# Side-chain swaps in an antibody Fv against an anti-sigma factor antagonist

The target is an anti-sigma factor antagonist from Micromonosporaceae: MTLSITTSTLADGAVEVSPRGEIDVENAYEIREAVATQLSSGSPVRIELNMRHVTFIDSVGISALVAAFQLAGVSGVKLVVTRPSRFAHRQLWVTGLLGLFGNPQPFDEETVTA

The starting Fv, numbered sequentially along each chain (prefixes H: and L:, with target residues unprefixed): VH: QVQLVQSGAEVKKPGASVKVSCKASGYTFTHNLMHWVRQAPGQGLEWMGYISIGVTFTKYHQNFKDRVTMTRDTSISTAYMELSRLRSDDTAVYYCARFSGSRSGEFGLDYWGQGTTVTVSS VL: DIVMSQSPSSLSASVGDRVTITCKSSQSLDDYDGDYAYLAWYQQKPGKSPKLLIYWGSYRASGVPDRFSGSGSGTDFTLTISSLQPEDFATYYCQQFGKTITFGQGTKLEIK

In silico complex, binder last:
């Protein structure tokens, strides 16, 4: 399955970048490029990576998230992860990177349906 | 068939540096994190940190961050750990270990090198 | 760092015995929804590198015999060997994943 990425501007001037699918060596660069595009075309107050729909991410994908975080930091823009899927949250946990990305709470689909 | 082969034993004097190599084969080197763990004689395991191979970044344990440097050379599928300003209590076996958090579903340090003995003595 | 305390530090047992090793963490290792624990078990024989036995608290790694099982949740975890074999005499370590990685101090299992 491929990766698709959507972006939107939030009411407070933040930009939400929302990857969907699997993040691996074939497409991980797209995350950094999406963030770079937002930084070059505007002055977002922060970038939120909404990882609700990420079904797989490997070490290459994790490295791409760190690269995007570092790129935003060069521009003085905070990048955080929001609403990670259970899988994405576990990957951030086992690599010790939850704190870097704002200690996000995982998205829980069972809570949504209640 | 995954294999991690480390460089040979080293004897060093206090104040010197040591650089241990770990050559990977049997998998795509850039797809996994590489951890370094050491074990002093008769003691348990002590985590030193990891390096991400694909996009190089490192995370070091606080106890080593001022003395350790982890690098890699993707052209020869080799990771390196360098420890500087050696002291006698750095005498240990140093292991590289692959983190398996990919498609296999297993999570943990699934393949380890054979270990490199570093002896620091005057 | 999360402190990992193993007990006992050593034990002697005979082939065929059921052996239980415990590991206690200073903080809960449960994931958000409680399905998994961020804990692994390793076996290390003298002069050898460690071998992964158990991940996520209770899942056996590839090639690990069914006599090895992991259990527990929260802060309390157990490795059980249901019928000890000659090749099981080794040192066992628990290990947690968190901001850092820490290992228990080890449990040495010796032949009686």
């Amino acid at each position: 399955m491929t990766l698709s990425i959507t972006t939107s501007t939030l009411a407070d001037g933040a930009v939400e970048v929302s990857p969907r699918g699997e993040i691996d060596v074939e497409n991980a660069y797209e995350i950094r490029e999406a963030v770079a595009t937002q930084l070059s075309s505007g002055s977002p107050v922060r970038i939120e990576l909404n990882m609700r729909h990420v079904t797989f991410i490997d070490s290459v994908g994790i490295s791409a998230l760190v690269a995007a975080f570092q790129l935003a930091g060069v521009s003085g823009v905070k990048l955080v992860v929001t609403r990670p899927s259970r899988f994405a949250h576990r990957q951030l946990w086992v690599t010790g990177l939850l704190g870097l990305f704002g200690n996000p709470q995982p998205f829980d689909e069972e809570t949504v349906t209640a | 068939q995954v294999q991690l082969v480390q460089s040979g034993a080293e004897v060093k004097k206090p104040g010197a540096s040591v650089k241990v190599s770990c050559k990977a084969s049997g998998y795509t080197f850039t797809h996994n994190l590489m951890h370094w763990v050491r074990q002093a004689p008769g003691q348990g395991l002590e985590w030193m940190g990891y390096i991400s191979i694909g996009v190089t970044f490192t995370k070091y344990h606080q106890n080593f961050k001022d003395r350790v440097t982890m690098t890699r050379d993707t052209s020869i599928s080799t990771a390196y750990m360098e420890l500087s300003r050696l002291r006698s209590d750095d005498t240990a076996v140093y292991y590289c270990a692959r983190f398996s958090g990919s498609r296999s579903g297993e999570f943990g340090l699934d393949y380890w090198g054979q270990g490199t003995t570093v002896t620091v003595s005057s | 760092d999360i402190v990992m305390s193993q007990s006992p530090s050593s034990l002697s047992a005979s082939v065929g015995d059921r052996v239980t090793i415990t590991c206690k963490s200073s903080q809960s290792l449960d994931d958000y929804d409680g399905d998994y624990a961020y804990l692994a078990w390793y076996q290390q024989k003298p002069g050898k590198s460690p071998k992964l036995l158990i991940y996520w608290g209770s899942y056996r790694a590839s090639g690990v015999p069914d006599r090895f099982s992991g259990s527990g949740s929260g802060t309390d975890f157990t490795l059980t060997i249901s019928s000890l074999q000659p090749e099981d005499f080794a040192t066992y370590y628990c290990q947690q994943f968190g901001k850092t990685i820490t290992f228990g101090q080890g449990t040495k299992l010796e032949i009686k």

Every structure and outcome here comes from computed predictions, and none from measurement.

1. Does L:Lys99Glu make this Fv a better predicted binder? Yes, it does, and the variant becomes the current lead. In CDR-L3, the lysine only grazes the target's Gly96, while the glutamate grazes both Gly96 and Gly99. Such faint contacts do not explain the gain, though the charge reversal suggests that an acid suits this spot better than a base.

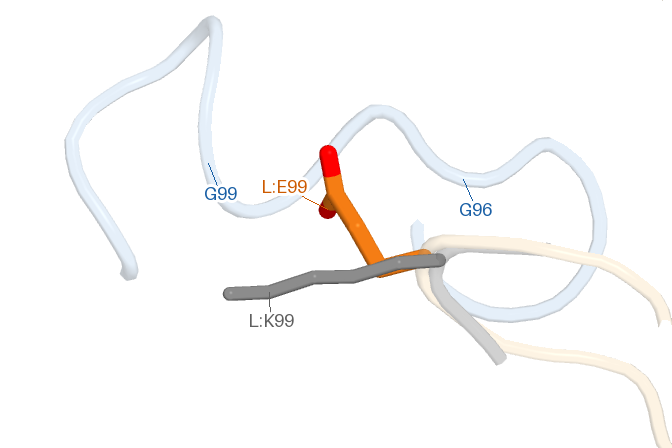
L:Lys99Glu beside Gly96 and Gly99, with the old side chain gray, the new one orange and target residues blue. These views use one predicted model apiece and draw its polar contacts as dashes; the text counts only contacts that most of the models share.

2. Is predicted binding impaired by H:Gly101Leu? Not at all; it is enhanced, and the swap is kept. The CDR-H3 glycine hardly reaches Asp58 and Ser59. Leucine rests against Asp58 and Gln91, and its backbone hydrogen-bonds to Ser59. Elsewhere, L:Asp31 settles against Arg90, while packing is lost between H:Tyr50 and Thr95, H:Lys59 and Gly96, and H:Phe107 and Gln91. Filling the space that glycine leaves empty probably outweighs those losses.

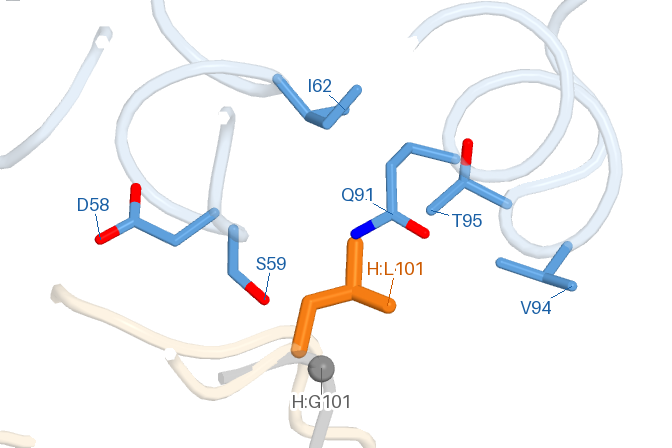
H:Gly101Leu with target residues Asp58, Ser59, Ile62, Gln91, Val94 and Thr95.

3. Does the L:Tyr32Trp variant represent an improvement in modelled binding? No, a regression, so tyrosine stays. This CDR-L1 tyrosine lies against Arg86, Pro106 and Asp108. Tryptophan keeps Arg86 and Pro106 but loses Asp108. Tyrosine's hydroxyl is a good partner for a carboxylate, and the bulkier indole may be unable to put its own polar group in the same place.

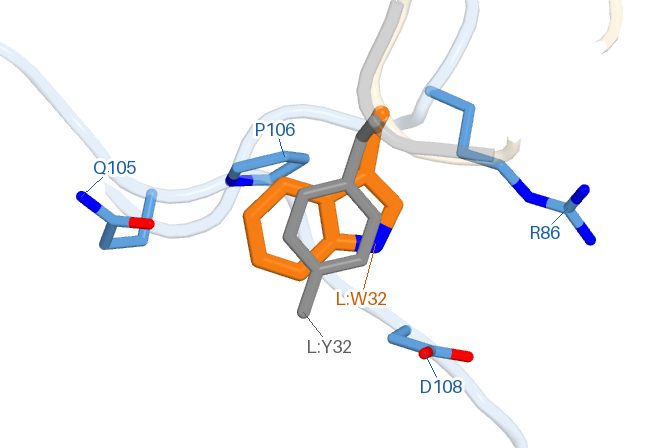
L:Tyr32Trp with target residues Arg86, Gln105, Pro106 and Asp108.

4. Does H:Ser52Leu do anything to predicted binding at all? Yes, it strengthens it, and the swap joins the current lead. Serine in CDR-H2 hydrogen-bonds to Ser63 on a target helix. Leucine gives up that bond and fits against both Ser63 and Val66. Covering the nonpolar valine is plausibly worth more than a bond between hydroxyls that water could also satisfy.

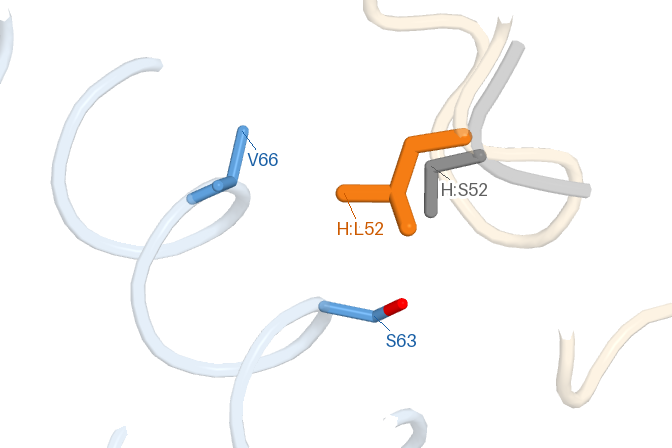
H:Ser52Leu with target residues Ser63 and Val66.

5. What consequence does L:Tyr36Asp have for computed binding? None; it is essentially unchanged, and the swap is set aside. The CDR-L1 tyrosine leans on Arg90, whereas aspartate forms a salt bridge with it. Meanwhile, L:Trp56 loses its packing against Val94. The new charge pair may simply offset the lost packing, especially as Arg90 already has an acidic partner in L:Asp31.

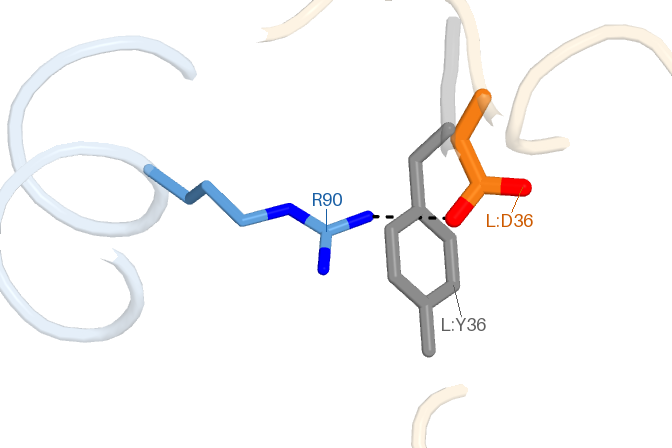
L:Tyr36Asp with target residue Arg90.

6. Does H:Phe107Ala make the Fv a better binder in the model? No, it is about the same, and the current lead stands. The CDR-H3 phenylalanine sits against Val94, while alanine makes no lasting contact with the target. The ring may be dispensable because H:Phe99, L:Tyr38 and L:Phe97 also cover that valine.

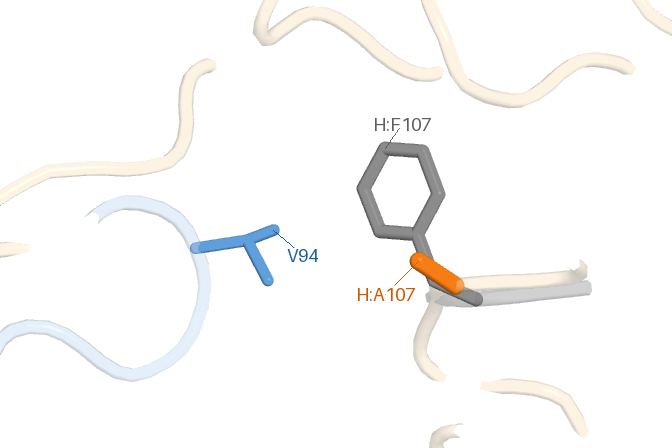
H:Phe107Ala with target residue Val94.

7. Is modelled binding impaired by H:Ser100Gly? No, it is preserved, though the current lead keeps serine. This CDR-H3 residue only brushes Ser59, and glycine has no steady contact. There seems to be little to lose here, even right beside H:Leu101.

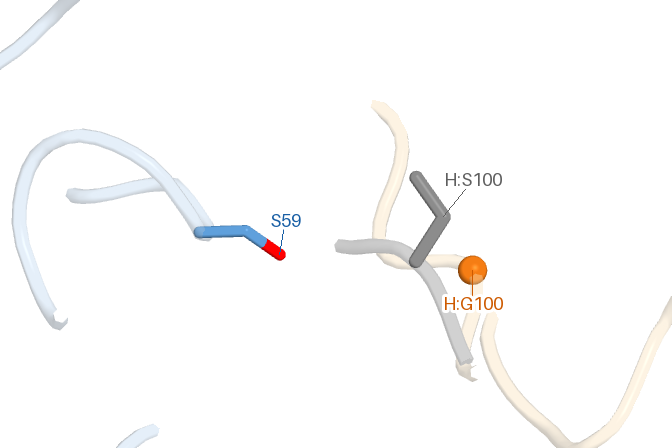
H:Ser100Gly with target residue Ser59.

8. Does the H:Leu33Gly variant represent an improvement in predicted binding? No; it is neither better nor worse, and leucine stays. In the current lead, this CDR-H1 leucine merely skims Ser59 and Thr95, and glycine loses even that. H:Phe99 gains packing against Thr95, while H:Leu52 loses it against Ser63. These shifts appear to balance out.

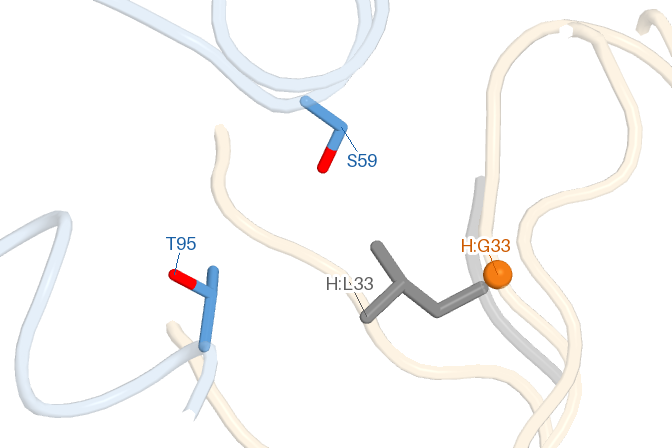
H:Leu33Gly with target residues Ser59 and Thr95.

9. Does H:His31Phe do anything to computed binding at all? Not really; it is neutral and is not carried forward. Histidine and phenylalanine both lie against Val25 and Val60 from CDR-H1. A more hydrophobic ring might seem a better match for valines, but histidine apparently supplies the flat surface this patch can use.

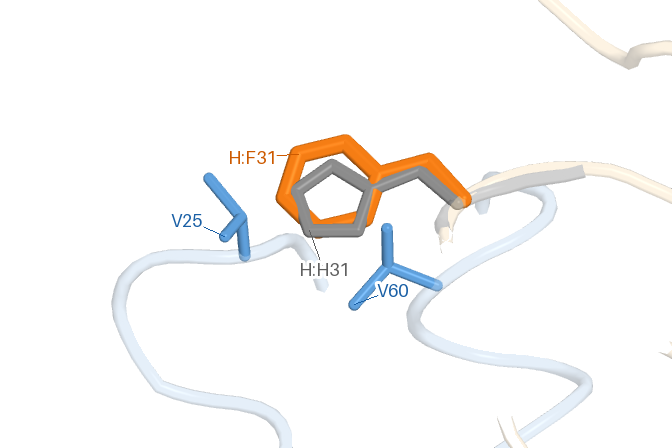
H:His31Phe with target residues Val25 and Val60.

10. What consequence does H:Asn32Ser have for predicted binding? None to speak of, so asparagine remains. Either side chain at this CDR-H1 position makes only glancing contact with Ser59. In the variant, H:Leu33 closes against Thr95, and H:Leu101 forms a backbone-to-backbone hydrogen bond with Ser59. The contacts do not explain why these additions bring no benefit.

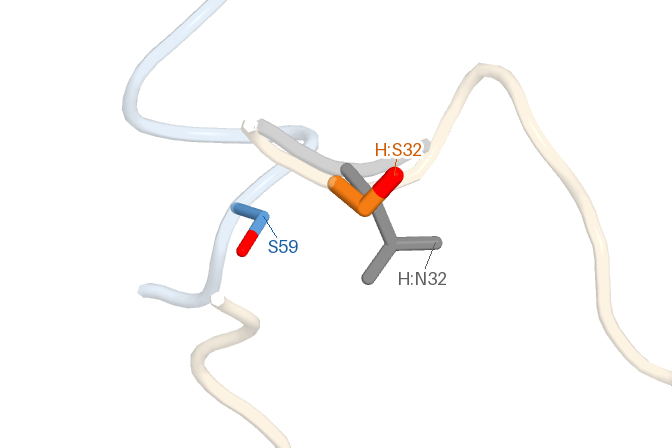
H:Asn32Ser with target residue Ser59.

11. Does L:Glu99Asp make this Fv a better predicted binder? No, it is much the same, and glutamate is retained. In the current lead, the glutamate engages more closely than in round 1, resting on Gly96 and hydrogen-bonding to the backbone of Leu98 and Gly99. The shorter aspartate only grazes Gly96. Since the acids fare alike and glutamate outdoes lysine, charge may matter more than those particular bonds.

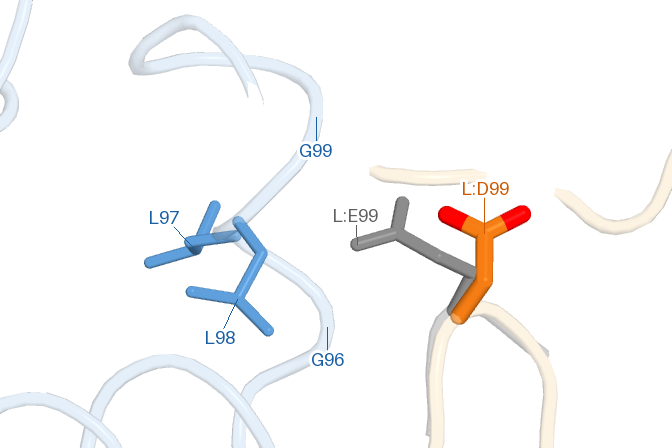
L:Glu99Asp with target residues Gly96, Leu97, Leu98 and Gly99.

12. Is computed binding impaired by H:Tyr50Val? No, it is preserved, and the current lead is unchanged. The CDR-H2 tyrosine presses against Thr95 and hydrogen-bonds to its backbone, whereas valine has no stable target contact. H:Leu52 also loses its packing against Ser63. However, H:Leu33 and H:Phe99 now both meet Thr95, which may compensate for the missing ring.

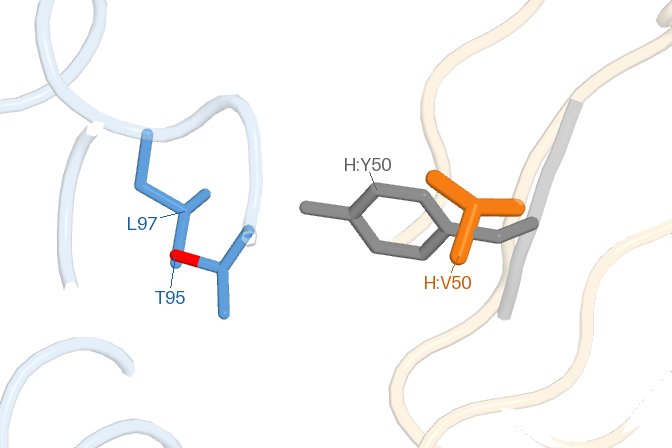
H:Tyr50Val with target residues Thr95 and Leu97.

13. Does the H:Phe107Tyr variant represent an improvement in modelled binding? No; it is about level with the current lead and is not adopted. With the added hydroxyl, the ring no longer rests on Val94 and only brushes Gln91. H:Leu101 gains packing against Ser59 and Thr95, but round 6 suggests there is little loss to make up.

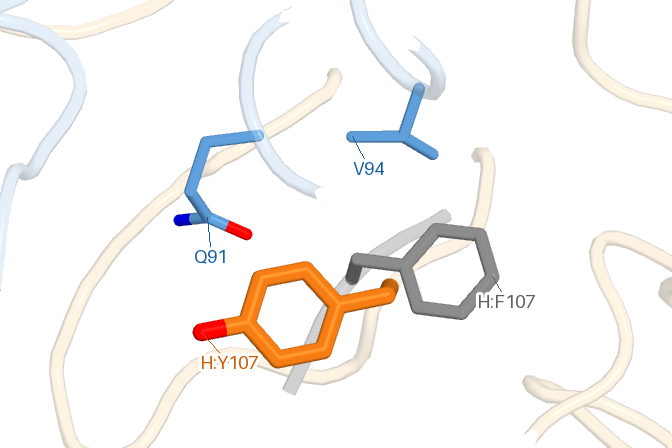
H:Phe107Tyr with target residues Gln91 and Val94.

14. Does H:Phe107Ser do anything to predicted binding at all? Not really; it is neutral, and phenylalanine stays. The small, polar serine just reaches Val94, where the ring makes fuller contact. With alanine, tyrosine and serine all tolerated, this side chain probably contributes little to the interface.

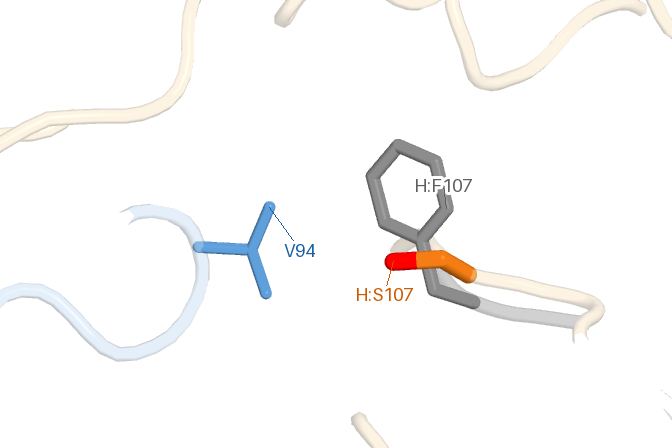
H:Phe107Ser with target residue Val94.

The best design of the series is L:Lys99Glu + H:Gly101Leu + H:Ser52Leu, which has a confidently modelled interface and is predicted to bind far better than the start: VH: QVQLVQSGAEVKKPGASVKVSCKASGYTFTHNLMHWVRQAPGQGLEWMGYILIGVTFTKYHQNFKDRVTMTRDTSISTAYMELSRLRSDDTAVYYCARFSLSRSGEFGLDYWGQGTTVTVSS VL: DIVMSQSPSSLSASVGDRVTITCKSSQSLDDYDGDYAYLAWYQQKPGKSPKLLIYWGSYRASGVPDRFSGSGSGTDFTLTISSLQPEDFATYYCQQFGETITFGQGTKLEIK

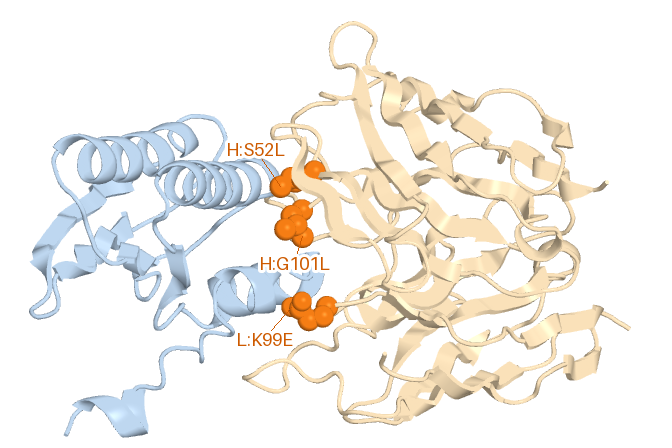
The whole final complex, with the target pale blue, the binder pale orange and the side chains that differ from the start as orange spheres.

What does this target want from a binder? The predictions favor leucine over a tiny residue at H:52, against Ser63 and Val66, and at H:101, against Asp58 and Gln91. They also favor an acid at L:99, near Gly96 and Gly99, where glutamate and aspartate serve about equally. At L:32 they prefer tyrosine, which lies against Arg86 and Pro106 and hydrogen-bonds to Asp108 in the final model.

The surrounding interface matches charge with opposite charge and nonpolar surface with nonpolar surface. H:Arg103 pairs with Glu22 and Asp24, L:Asp31 with Arg90, and L:Asp33 with Arg86. H:Val55 and H:Phe57 cover the patch around Val66, while H:Phe99, L:Tyr38, L:Trp56 and L:Phe97 gather around Val94. No round varies these residues, so their importance is inferred from contacts alone.

The predictions argue against lysine at L:99, glycine at H:101, serine at H:52 and tryptophan at L:32. They are largely indifferent to the single swaps tried at H:31, H:32, H:33, H:50, H:100, H:107 and L:36. On this surface, they reward filling unused space with a nonpolar side chain more than reworking a contact that neighboring residues already share.